The starting design is an antibody Fv, made of heavy chain (HC) and light chain (LC) variable domains, that sits across a helix and neighboring strands and loops of the bacterial ribonuclease P protein component. Nothing here comes from a binding experiment: every structure and outcome is computed.

Target: MGLSPAKERFCFPKRLVIKKSREFNLVFRQGKRFGGCGFSLVFLENGYGFSRIGISVNRRIKGAVRRNRIKRIIRESFRLNRKIYPQCADLVFVVWPDFDLRSPAEITAAVAKINGFDPAEK

Starting design: VH: EVQLVESGGGLVQPGGSLRLSCAASGFTFSDYNIHWVRQAPGKGLEWVASIIVDSSTTYYADSVKGRFTISADTSKNTAYLQMNSLRAEDTAVYYCARVDYIDGSFALGYWGQGTLVTVSS VL: DIQMTQSPSSLSASVGDRVTITCRASQSISYFLAWYQQKPGKAPKLLIYSAASLQSGVPSRFSGSRSGTDFTLTISSLQPEDFATYYCQQGLTNPWTFGQGTKVEIK

Here is the predicted structure of the unmutated complex.
Amino acid sequence: MGLSPAKERFCFPKRLVIKKSREFNLVFRQGKRFGGCGFSLVFLENGYGFSRIGISVNRRIKGAVRRNRIKRIIRESFRLNRKIYPQCADLVFVVWPDFDLRSPAEITAAVAKINGFDPAEK
Amino acid sequence: EVQLVESGGGLVQPGGSLRLSCAASGFTFSDYNIHWVRQAPGKGLEWVASIIVDSSTTYYADSVKGRFTISADTSKNTAYLQMNSLRAEDTAVYYCARVDYIDGSFALGYWGQGTLVTVSS
Amino acid sequence: DIQMTQSPSSLSASVGDRVTITCRASQSISYFLAWYQQKPGKAPKLLIYSAASLQSGVPSRFSGSRSGTDFTLTISSLQPEDFATYYCQQGLTNPWTFGQGTKVEIK
């Protein structure tokens, strides 16, 4: 069992972001969906000792600067507040056209309110 | 070209069995979920069953649970619906459809032409 | 189970008319709503996904909108080929459920 803890520790700070289309598709096909105000969260338990996050910004949301800022504040919420997100899961954060959260703190608070979601201690 | 072709429909007596096939082509079969949706004559659409092909995870409508079994054979690019203990209310056109992921959501993007199942004495 | 209540069940309209069909979900389904068109003897065809996004190859006279749990399909100027039955469908949770359909008939 020594390889599992060491492997998790070595991989933990890396590859927290899902980028590949096939990985997004897998989470969407098999994952459990939860709705928030202006967003949805989809997660699929993985075989890793850590969670990863991918971000799908609906294409009706225009502007490269706005889209990139949205991605940045979501990643920051995840990075700083992992315990309120599903553990050991691949997660996709889906951003809908009526999304209006402006900071990592607002995103963290909104995720913590999801029903049927077993958030970490708040 | 994405195609789904249903077959195996026909006339069957109540209590009988029938197996429907959904032959897929033009896409990587194991990358998609397949649904069966039925439509009784003159009625609306009713979801019946679904399979996540690569994990073999299945879901069923309450009206068919315990009687129908959805399965997939990736070597043949074919999904199946085994229908047992058939009842008159199972009379319908049965469609298979591919679930497409589109921009954060899902929809039944491609449908077969359907196969008619008639359950009658 | 999430019920989808569609209205009207049928309507009559003339070519060129603006047609509006509504669908209400029994609980929040976010943007997981699709619209399908079905002509007699044919399989359904996807028109709208994600509540408001137009499927490739679908004419721009079709549009969708969402307000809470209320969803609308609009045909801005009805064409002869648009006489069909339209279904909404939620794809958030199993069982996936359809509205009962709206038949659009020529006046």
């Amino acid at each position: 069992m020594g390889l599992s803890p060491a492997k998790e520790r070595f991989c933990f700070p890396k590859r927290l972001v899902i980028k590949k289309s096939r990985e997004f598709n897998l989470v969407f096909r098999q994952g459990k969906r939860f709705g928030g105000c202006g967003f949805s969260l989809v997660f699929l338990e993985n075989g890793y000792g850590f969670s990863r996050i991918g971000i799908s910004v609906n294409r009706r949301i225009k502007g490269a600067v706005r889209r990139n800022r949205i991605k940045r504040i979501i990643r920051e919420s995840f990075r700083l507040n992992r315990k309120i997100y599903p553990q050991c899961a691949d997660l996709v954060f889906v951003v809908w056209p009526d999304f209006d959260l402006r900071s990592p703190a607002e995103i963290t608070a909104a995720v913590a309110k999801i029903n049927g979601f077993d958030p970490a201690e708040k | 070209e994405v195609q789904l072709v249903e077959s195996g429909g026909g006339l069957v007596q109540p209590g009988g069995s029938l197996r429907l096939s959904c032959a897929a082509s033009g896409f990587t079969f194991s990358d998609y979920n397949i649904h069966w949706v039925r439509q009784a004559p003159g009625k609306g659409l009713e979801w019946v069953a679904s399979i996540i092909v690569d994990s073999s995870t299945t879901y069923y409508a309450d009206s068919v649970k315990g009687r129908f079994t959805i399965s997939a054979d990736t070597s043949k690019n074919t999904a199946y619906l085994q229908m047992n203990s058939l009842r008159a209310e199972d009379t319908a056109v049965y469609y298979c459809a591919r679930v497409d992921y589109i921009d954060g959501s899902f929809a039944l993007g491609y449908w077969g032409q359907g196969t008619l199942v008639t359950v009658s004495s | 189970d999430i019920q989808m209540t569609q209205s009207p069940s049928s309507l009559s309209a003339s070519v060129g008319d603006r047609v509006t069909i509504t669908c209400r979900a029994s609980q929040s389904i976010s943007y997981f709503l699709a619209w399908y068109q079905q002509k007699p003897g044919k399989a359904p065809k996807l028109l709208i996904y994600s509540a408001a996004s137009l499927q490739s190859g679908v004419p721009s006279r079709f549009s969708g909108s969402r307000s809470g749990t209320d969803f609308t399909l609009t045909i801005s100027s009805l064409q002869p080929e648009d006489f069909a039955t339209y279904y909404c469908q939620q794809g958030l949770t199993n069982p996936w459920t359809f509205g009962q359909g709206t038949k659009v008939e020529i006046k």

Numbering runs sequentially along each chain, not by an antibody scheme, and residues without an HC or LC label belong to the target.

HC D31, N33, I52 and D54 gather around the helix residues R29 and Q30. In CDR-H3, HC Y101 and F106 lie against F28, while HC D103 reaches the loop at N58 and R59. LC Y31 and F32 rest on W96, LC F32 and L92 on R33, and LC R66 pairs with D98. Each step alters the parent sequence, meaning the best design so far.

The first step is LC G91->Y, at a CDR-L3 glycine that only grazes R33. This swap presumably makes the binder far inferior to the parent sequence, and it is dropped. No reliable pose emerges, so the cause is uncertain, but a glycine's niche may have no room for a ring.

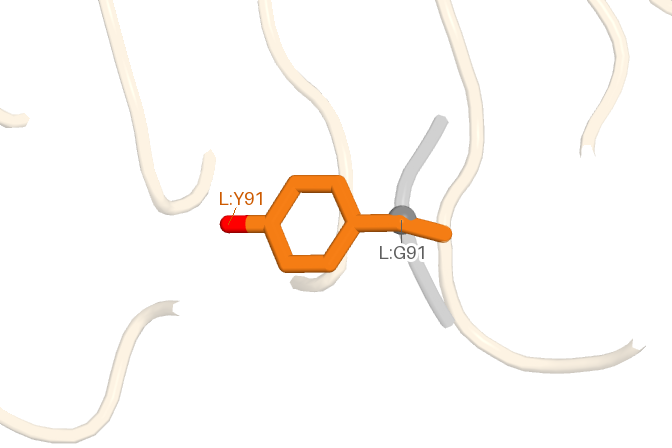
LC G91->Y, with no target residue near enough to draw; close-ups show old side chains in gray, new ones in orange and target residues in blue. Here and below, any dashes link polar atoms that lie close in one sampled model; some don't hold up in repeat predictions, and the text doesn't count them.

The next step combines HC S30->P, LC S30->R and LC G91->D. The HC serine brushes R29, the LC serine hydrogen-bonds to S40 and W96, and the glycine skirts R33. Adding these swaps should make binding much weaker, so none is kept. The variant cannot be placed with confidence. Replacing LC G91 is again a suspect, though either companion could be responsible.

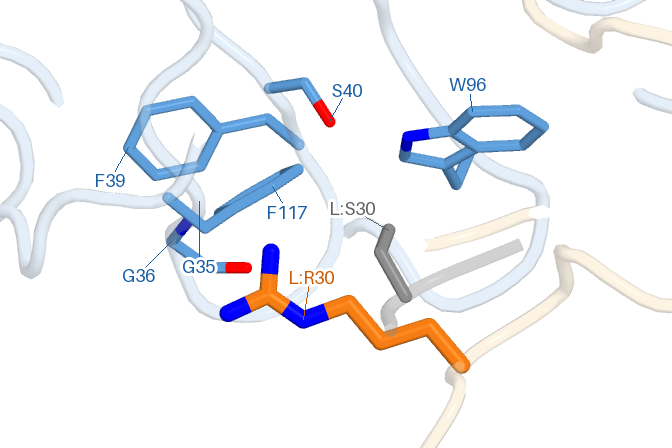
LC S30->R, with target G35, G36, F39, S40 and W96.

HC D103->F and HC G104->D alter the tip of CDR-H3. The aspartate lies against N58 and R59, hydrogen-bonding to the former and to the latter's backbone; the glycine sits lightly by F28, S56, V94 and W96. The variant's predicted grip is far looser, and the parent sequence stands. There is no dependable pose to inspect, but phenylalanine cannot make those hydrogen bonds, and the new aspartate may face largely nonpolar surroundings.

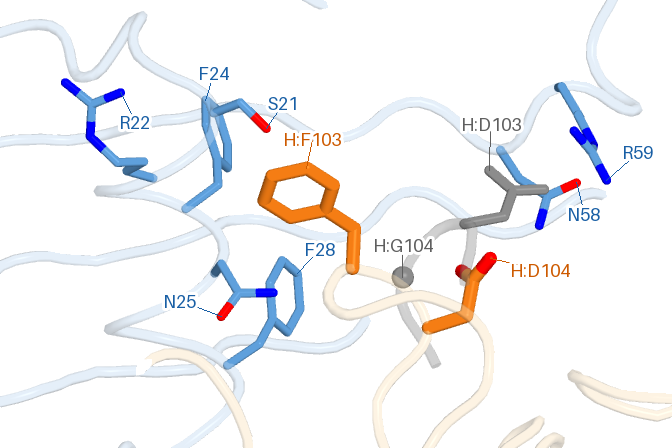
HC D103->F and G104->D laid onto the parent pose, with target F28, N58 and R59.

LC L92->F replaces a CDR-L3 leucine that leans on R33 and hydrogen-bonds to it through its own backbone. The swap improves predicted binding and joins the parent sequence. The ring covers both R33 and F34, and this broader contact probably outweighs the backbone bond, which disappears.

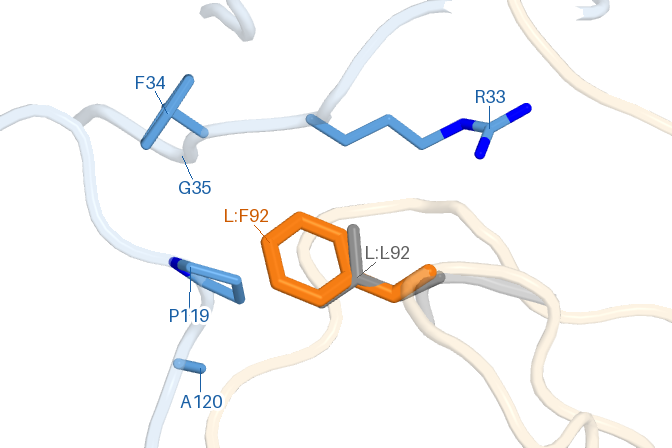
LC L92->F, with target R33, F34 and G35.

Next come HC I52->T and HC F106->T. The CDR-H2 isoleucine rests on Q30, while the CDR-H3 phenylalanine has no consistent contact in the current parent. Computed affinity turns out about the same, and neither swap is adopted. HC T52 still meets Q30, and HC T106 just reaches R33. Elsewhere, LC S50 settles against W96, while HC D103 loses N58 and its bond to the R59 backbone. These changes may roughly cancel.

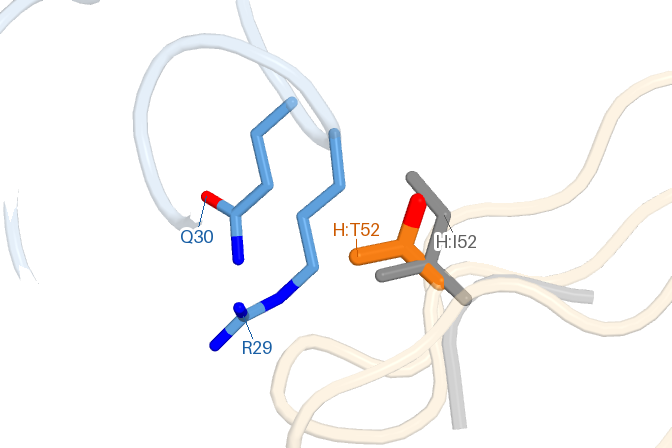
HC I52->T, with target R29 and Q30.

HC I52->T is then tested alone, again replacing the isoleucine beside Q30. The variant is presumably inferior to the parent sequence and is set aside. Threonine still touches Q30, so the contacts do not explain the decline. Comparison with the previous step suggests that HC F106->T offsets it there.

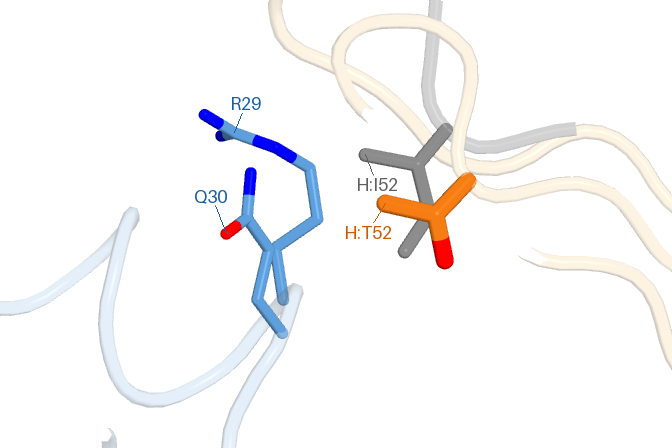
HC I52->T on its own, with target R29 and Q30.

HC Y101->W changes a ring lying on F28 and R29, and LC F32->T changes a CDR-L1 ring touching R33, S40 and W96. Together they should make binding much weaker, and both are discarded. The tryptophan retains only F28 and the threonine only W96. Each position gives up an arginine contact, a plausible cost, although their shares cannot be separated.

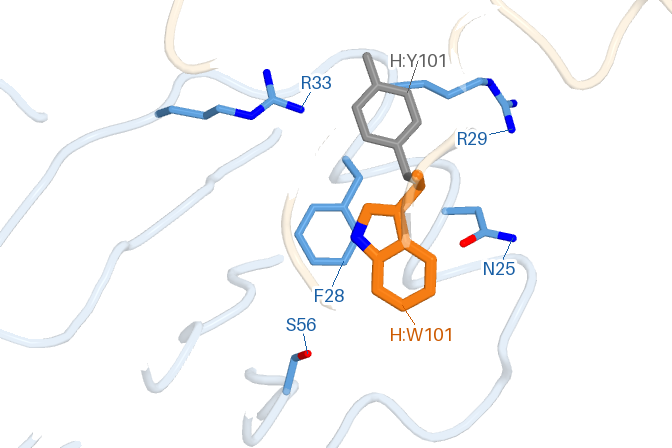
HC Y101->W, with target N25, F28, R29 and R33.

HC S55->L and HC S105->W enlarge serines that make glancing contact with Q30 and W96, respectively. The modelled grip is far looser than before, so the parent sequence is retained. The leucine presses on Q30, the tryptophan reaches F28, R33, V42, V94 and W96, and LC S50 meets W96. Meanwhile, HC D103 loses N58 and the R59 backbone bond. Bulk may displace CDR-H3, but the same losses were tolerated earlier and cannot be the whole explanation.

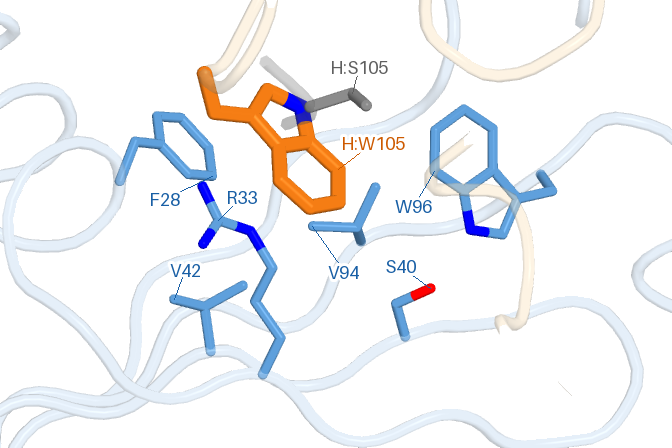
HC S105->W, with the parent laid onto the new pose and target F28, R33, V42, V94 and W96.

Another step joins HC D31->N, LC S30->T and LC F92->Y. The CDR-H1 aspartate now forms a salt bridge with R22 and a backbone hydrogen bond to R29; the serine bonds to S40 and W96; the phenylalanine covers R33 and F34. The combination severely impairs predicted binding and is not kept. The tyrosine adds hydrogen bonds to R33 and the G35 backbone, and the threonine touches G35 and keeps S40 but loses W96. The neutral asparagine holds R29 but forfeits the salt bridge. The lost polar links may matter more than the new ones.

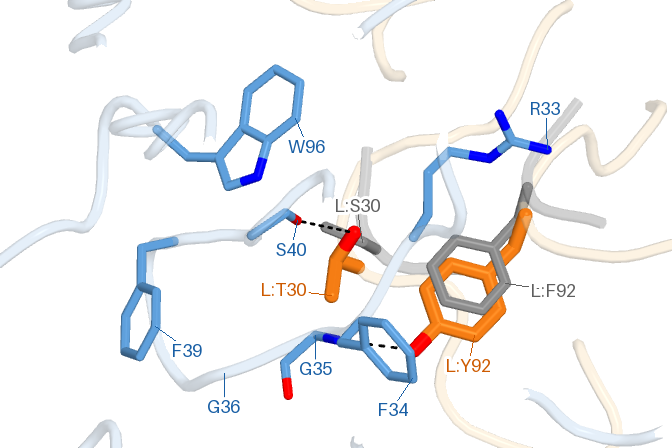
LC F92->Y and S30->T, with target R33, F34, G35, S40 and W96.

HC D31->E, HC G104->R and LC S50->T follow. They replace the aspartate engaging R22 and R29, the glycine near F28, V94 and W96, and a CDR-L2 serine whose backbone bonds to R60. Predicted affinity turns out lower, leaving the parent sequence unchanged. The glutamate misses R22 and only skims R29, the arginine finds no lasting partner, and the threonine contacts W96 instead of R60. HC D103 again loses N58 and the R59 backbone bond. Reach may matter as much as charge at HC 31, though this variant does not isolate it.

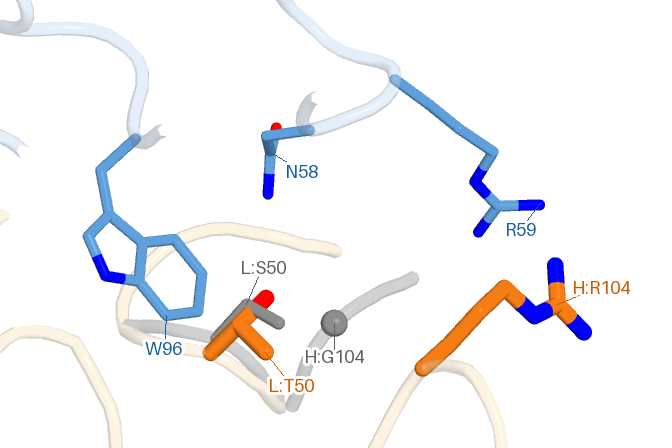
HC G104->R and LC S50->T, with the parent laid onto the new pose and target N58, R59 and W96.

HC I52->T now appears with LC F32->Y and LC F92->D. The isoleucine contacts Q30, LC F32 touches R33, S40 and W96, and LC F92 lies over R33 and F34. The variant is presumably superior to the parent sequence, and all three swaps are carried forward.

LC D92 forms a salt bridge and a backbone hydrogen bond with R33, while LC Y32 stays on R33 and W96 and hydrogen-bonds to S40. HC T52 shifts to R29, which gains a salt bridge from HC D31 and packing from HC D54 but loses HC N33. LC A52 meets R60, and LC S30 releases S40. Better charge pairing is a likely benefit, though no single swap can take the credit.

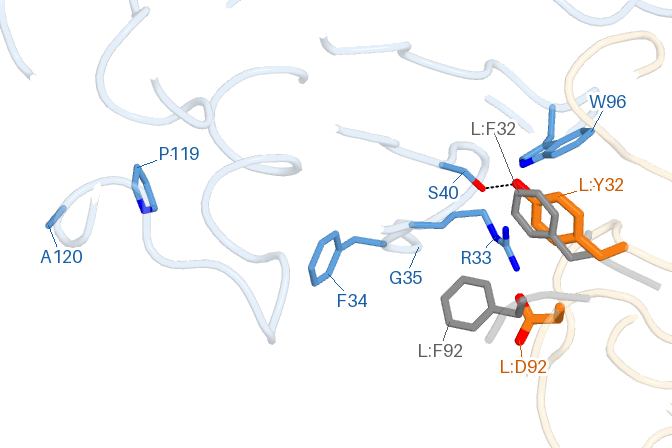
LC F32->Y and F92->D, with target R33, F34, S40 and W96.

LC Y32->R replaces the tyrosine that lies against R33 and W96 and bonds to S40. Adding it should make binding much weaker, so the tyrosine stays. No credible pose is found. The swap probably both removes useful ring packing and sets a positive charge beside R33.

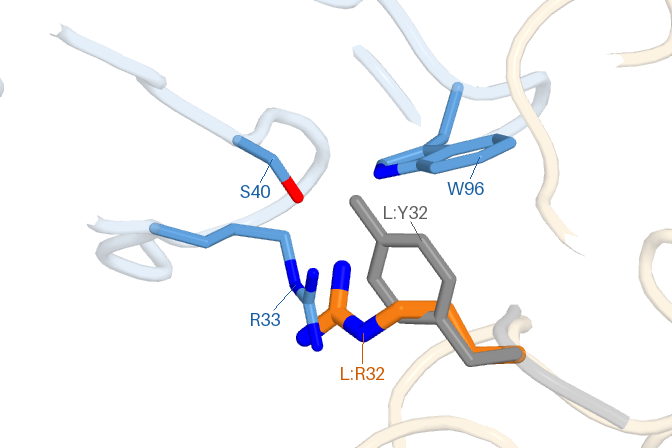
LC Y32->R laid onto the parent pose, with target R33, S40 and W96.

HC G104->E is combined with LC Y31->S and LC Y32->F. The glycine lies near F28, V94 and W96. LC Y31 spans W96, P97 and D98, hydrogen-bonding to D98, and LC Y32 contacts R33, S40 and W96. The predicted grip is far looser, and the swaps are abandoned. With no trustworthy pose, the cause is open. Phenylalanine served at LC 32 in earlier parents, so suspicion falls more on the lost LC Y31 ring or the charge at HC 104.

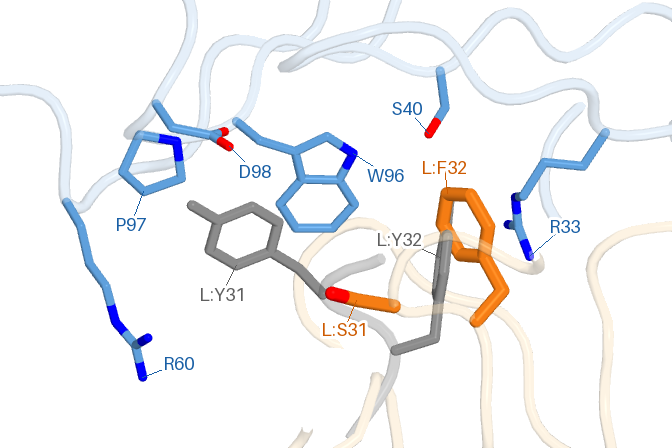
LC Y31->S and Y32->F, with target R33, S40, W96, P97 and D98.

HC A107->P changes a CDR-H3 alanine with no regular target contact, and LC S30->N changes a serine now bonded only to W96. The pair improves predicted binding and enters the parent sequence. The asparagine hydrogen-bonds to the backbone of G36 and F39, although LC Y31 loses its bond to D98. The proline stays off the target. The amide's longer reach, a stiffer CDR-H3, or both could account for the gain.

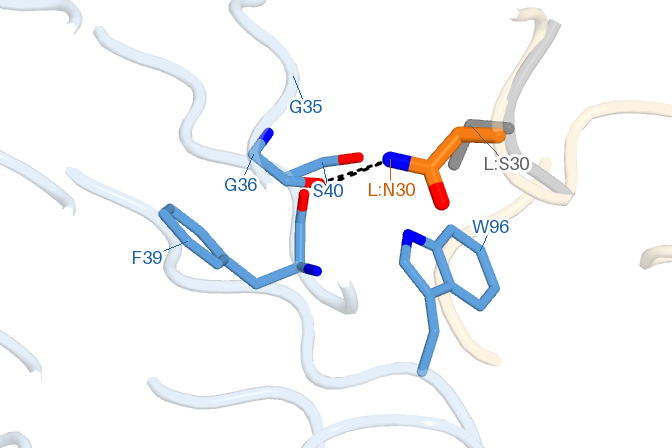
LC S30->N, with target G35, G36, F39, S40 and W96.

This variant is the best overall and is predicted to bind far better than the start, with a confidently modelled interface. It carries HC I52->T and A107->P, and LC S30->N, F32->Y and L92->D.

Final design: VH: EVQLVESGGGLVQPGGSLRLSCAASGFTFSDYNIHWVRQAPGKGLEWVASITVDSSTTYYADSVKGRFTISADTSKNTAYLQMNSLRAEDTAVYYCARVDYIDGSFPLGYWGQGTLVTVSS VL: DIQMTQSPSSLSASVGDRVTITCRASQSINYYLAWYQQKPGKAPKLLIYSAASLQSGVPSRFSGSRSGTDFTLTISSLQPEDFATYYCQQGDTNPWTFGQGTKVEIK

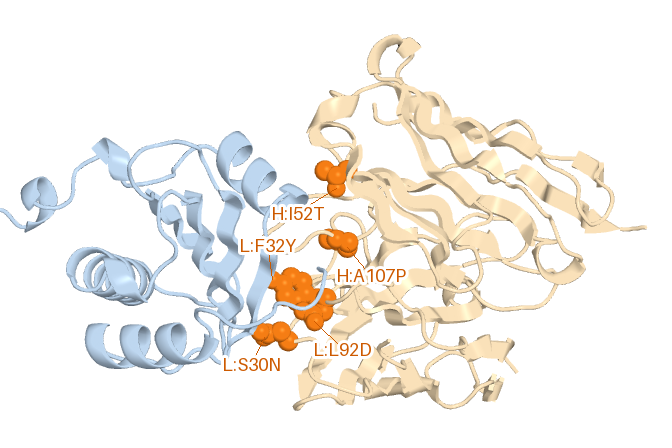
The final complex, with the target in pale blue, the binder in pale orange and side chains that differ from the start as orange spheres.

Against this arginine-rich surface, the predictions favor well-placed aspartates: HC D31 for R22 and R29, HC D54 for R29, HC D103 for N58 and R59, and LC D92 for R33, where phenylalanine also improves on leucine. LC R66 supplies the opposite charge for D98. Aromatic rings provide the packing, with HC Y101 on F28 and R29, LC Y31 on W96 through D98, and LC Y32 on R33 and W96. An amide at LC 30 reaches exposed target backbone, and proline at HC 107 accompanies it in the best design.

The predictions argue against tyrosine at LC 91, arginine at LC 32, and threonine at HC 52 as a lone swap. Less directly, since the evidence comes from combined swaps, they favor keeping HC G104 and S105 small, preserving the CDR-L1 rings, and leaving HC D31 at its present length and charge.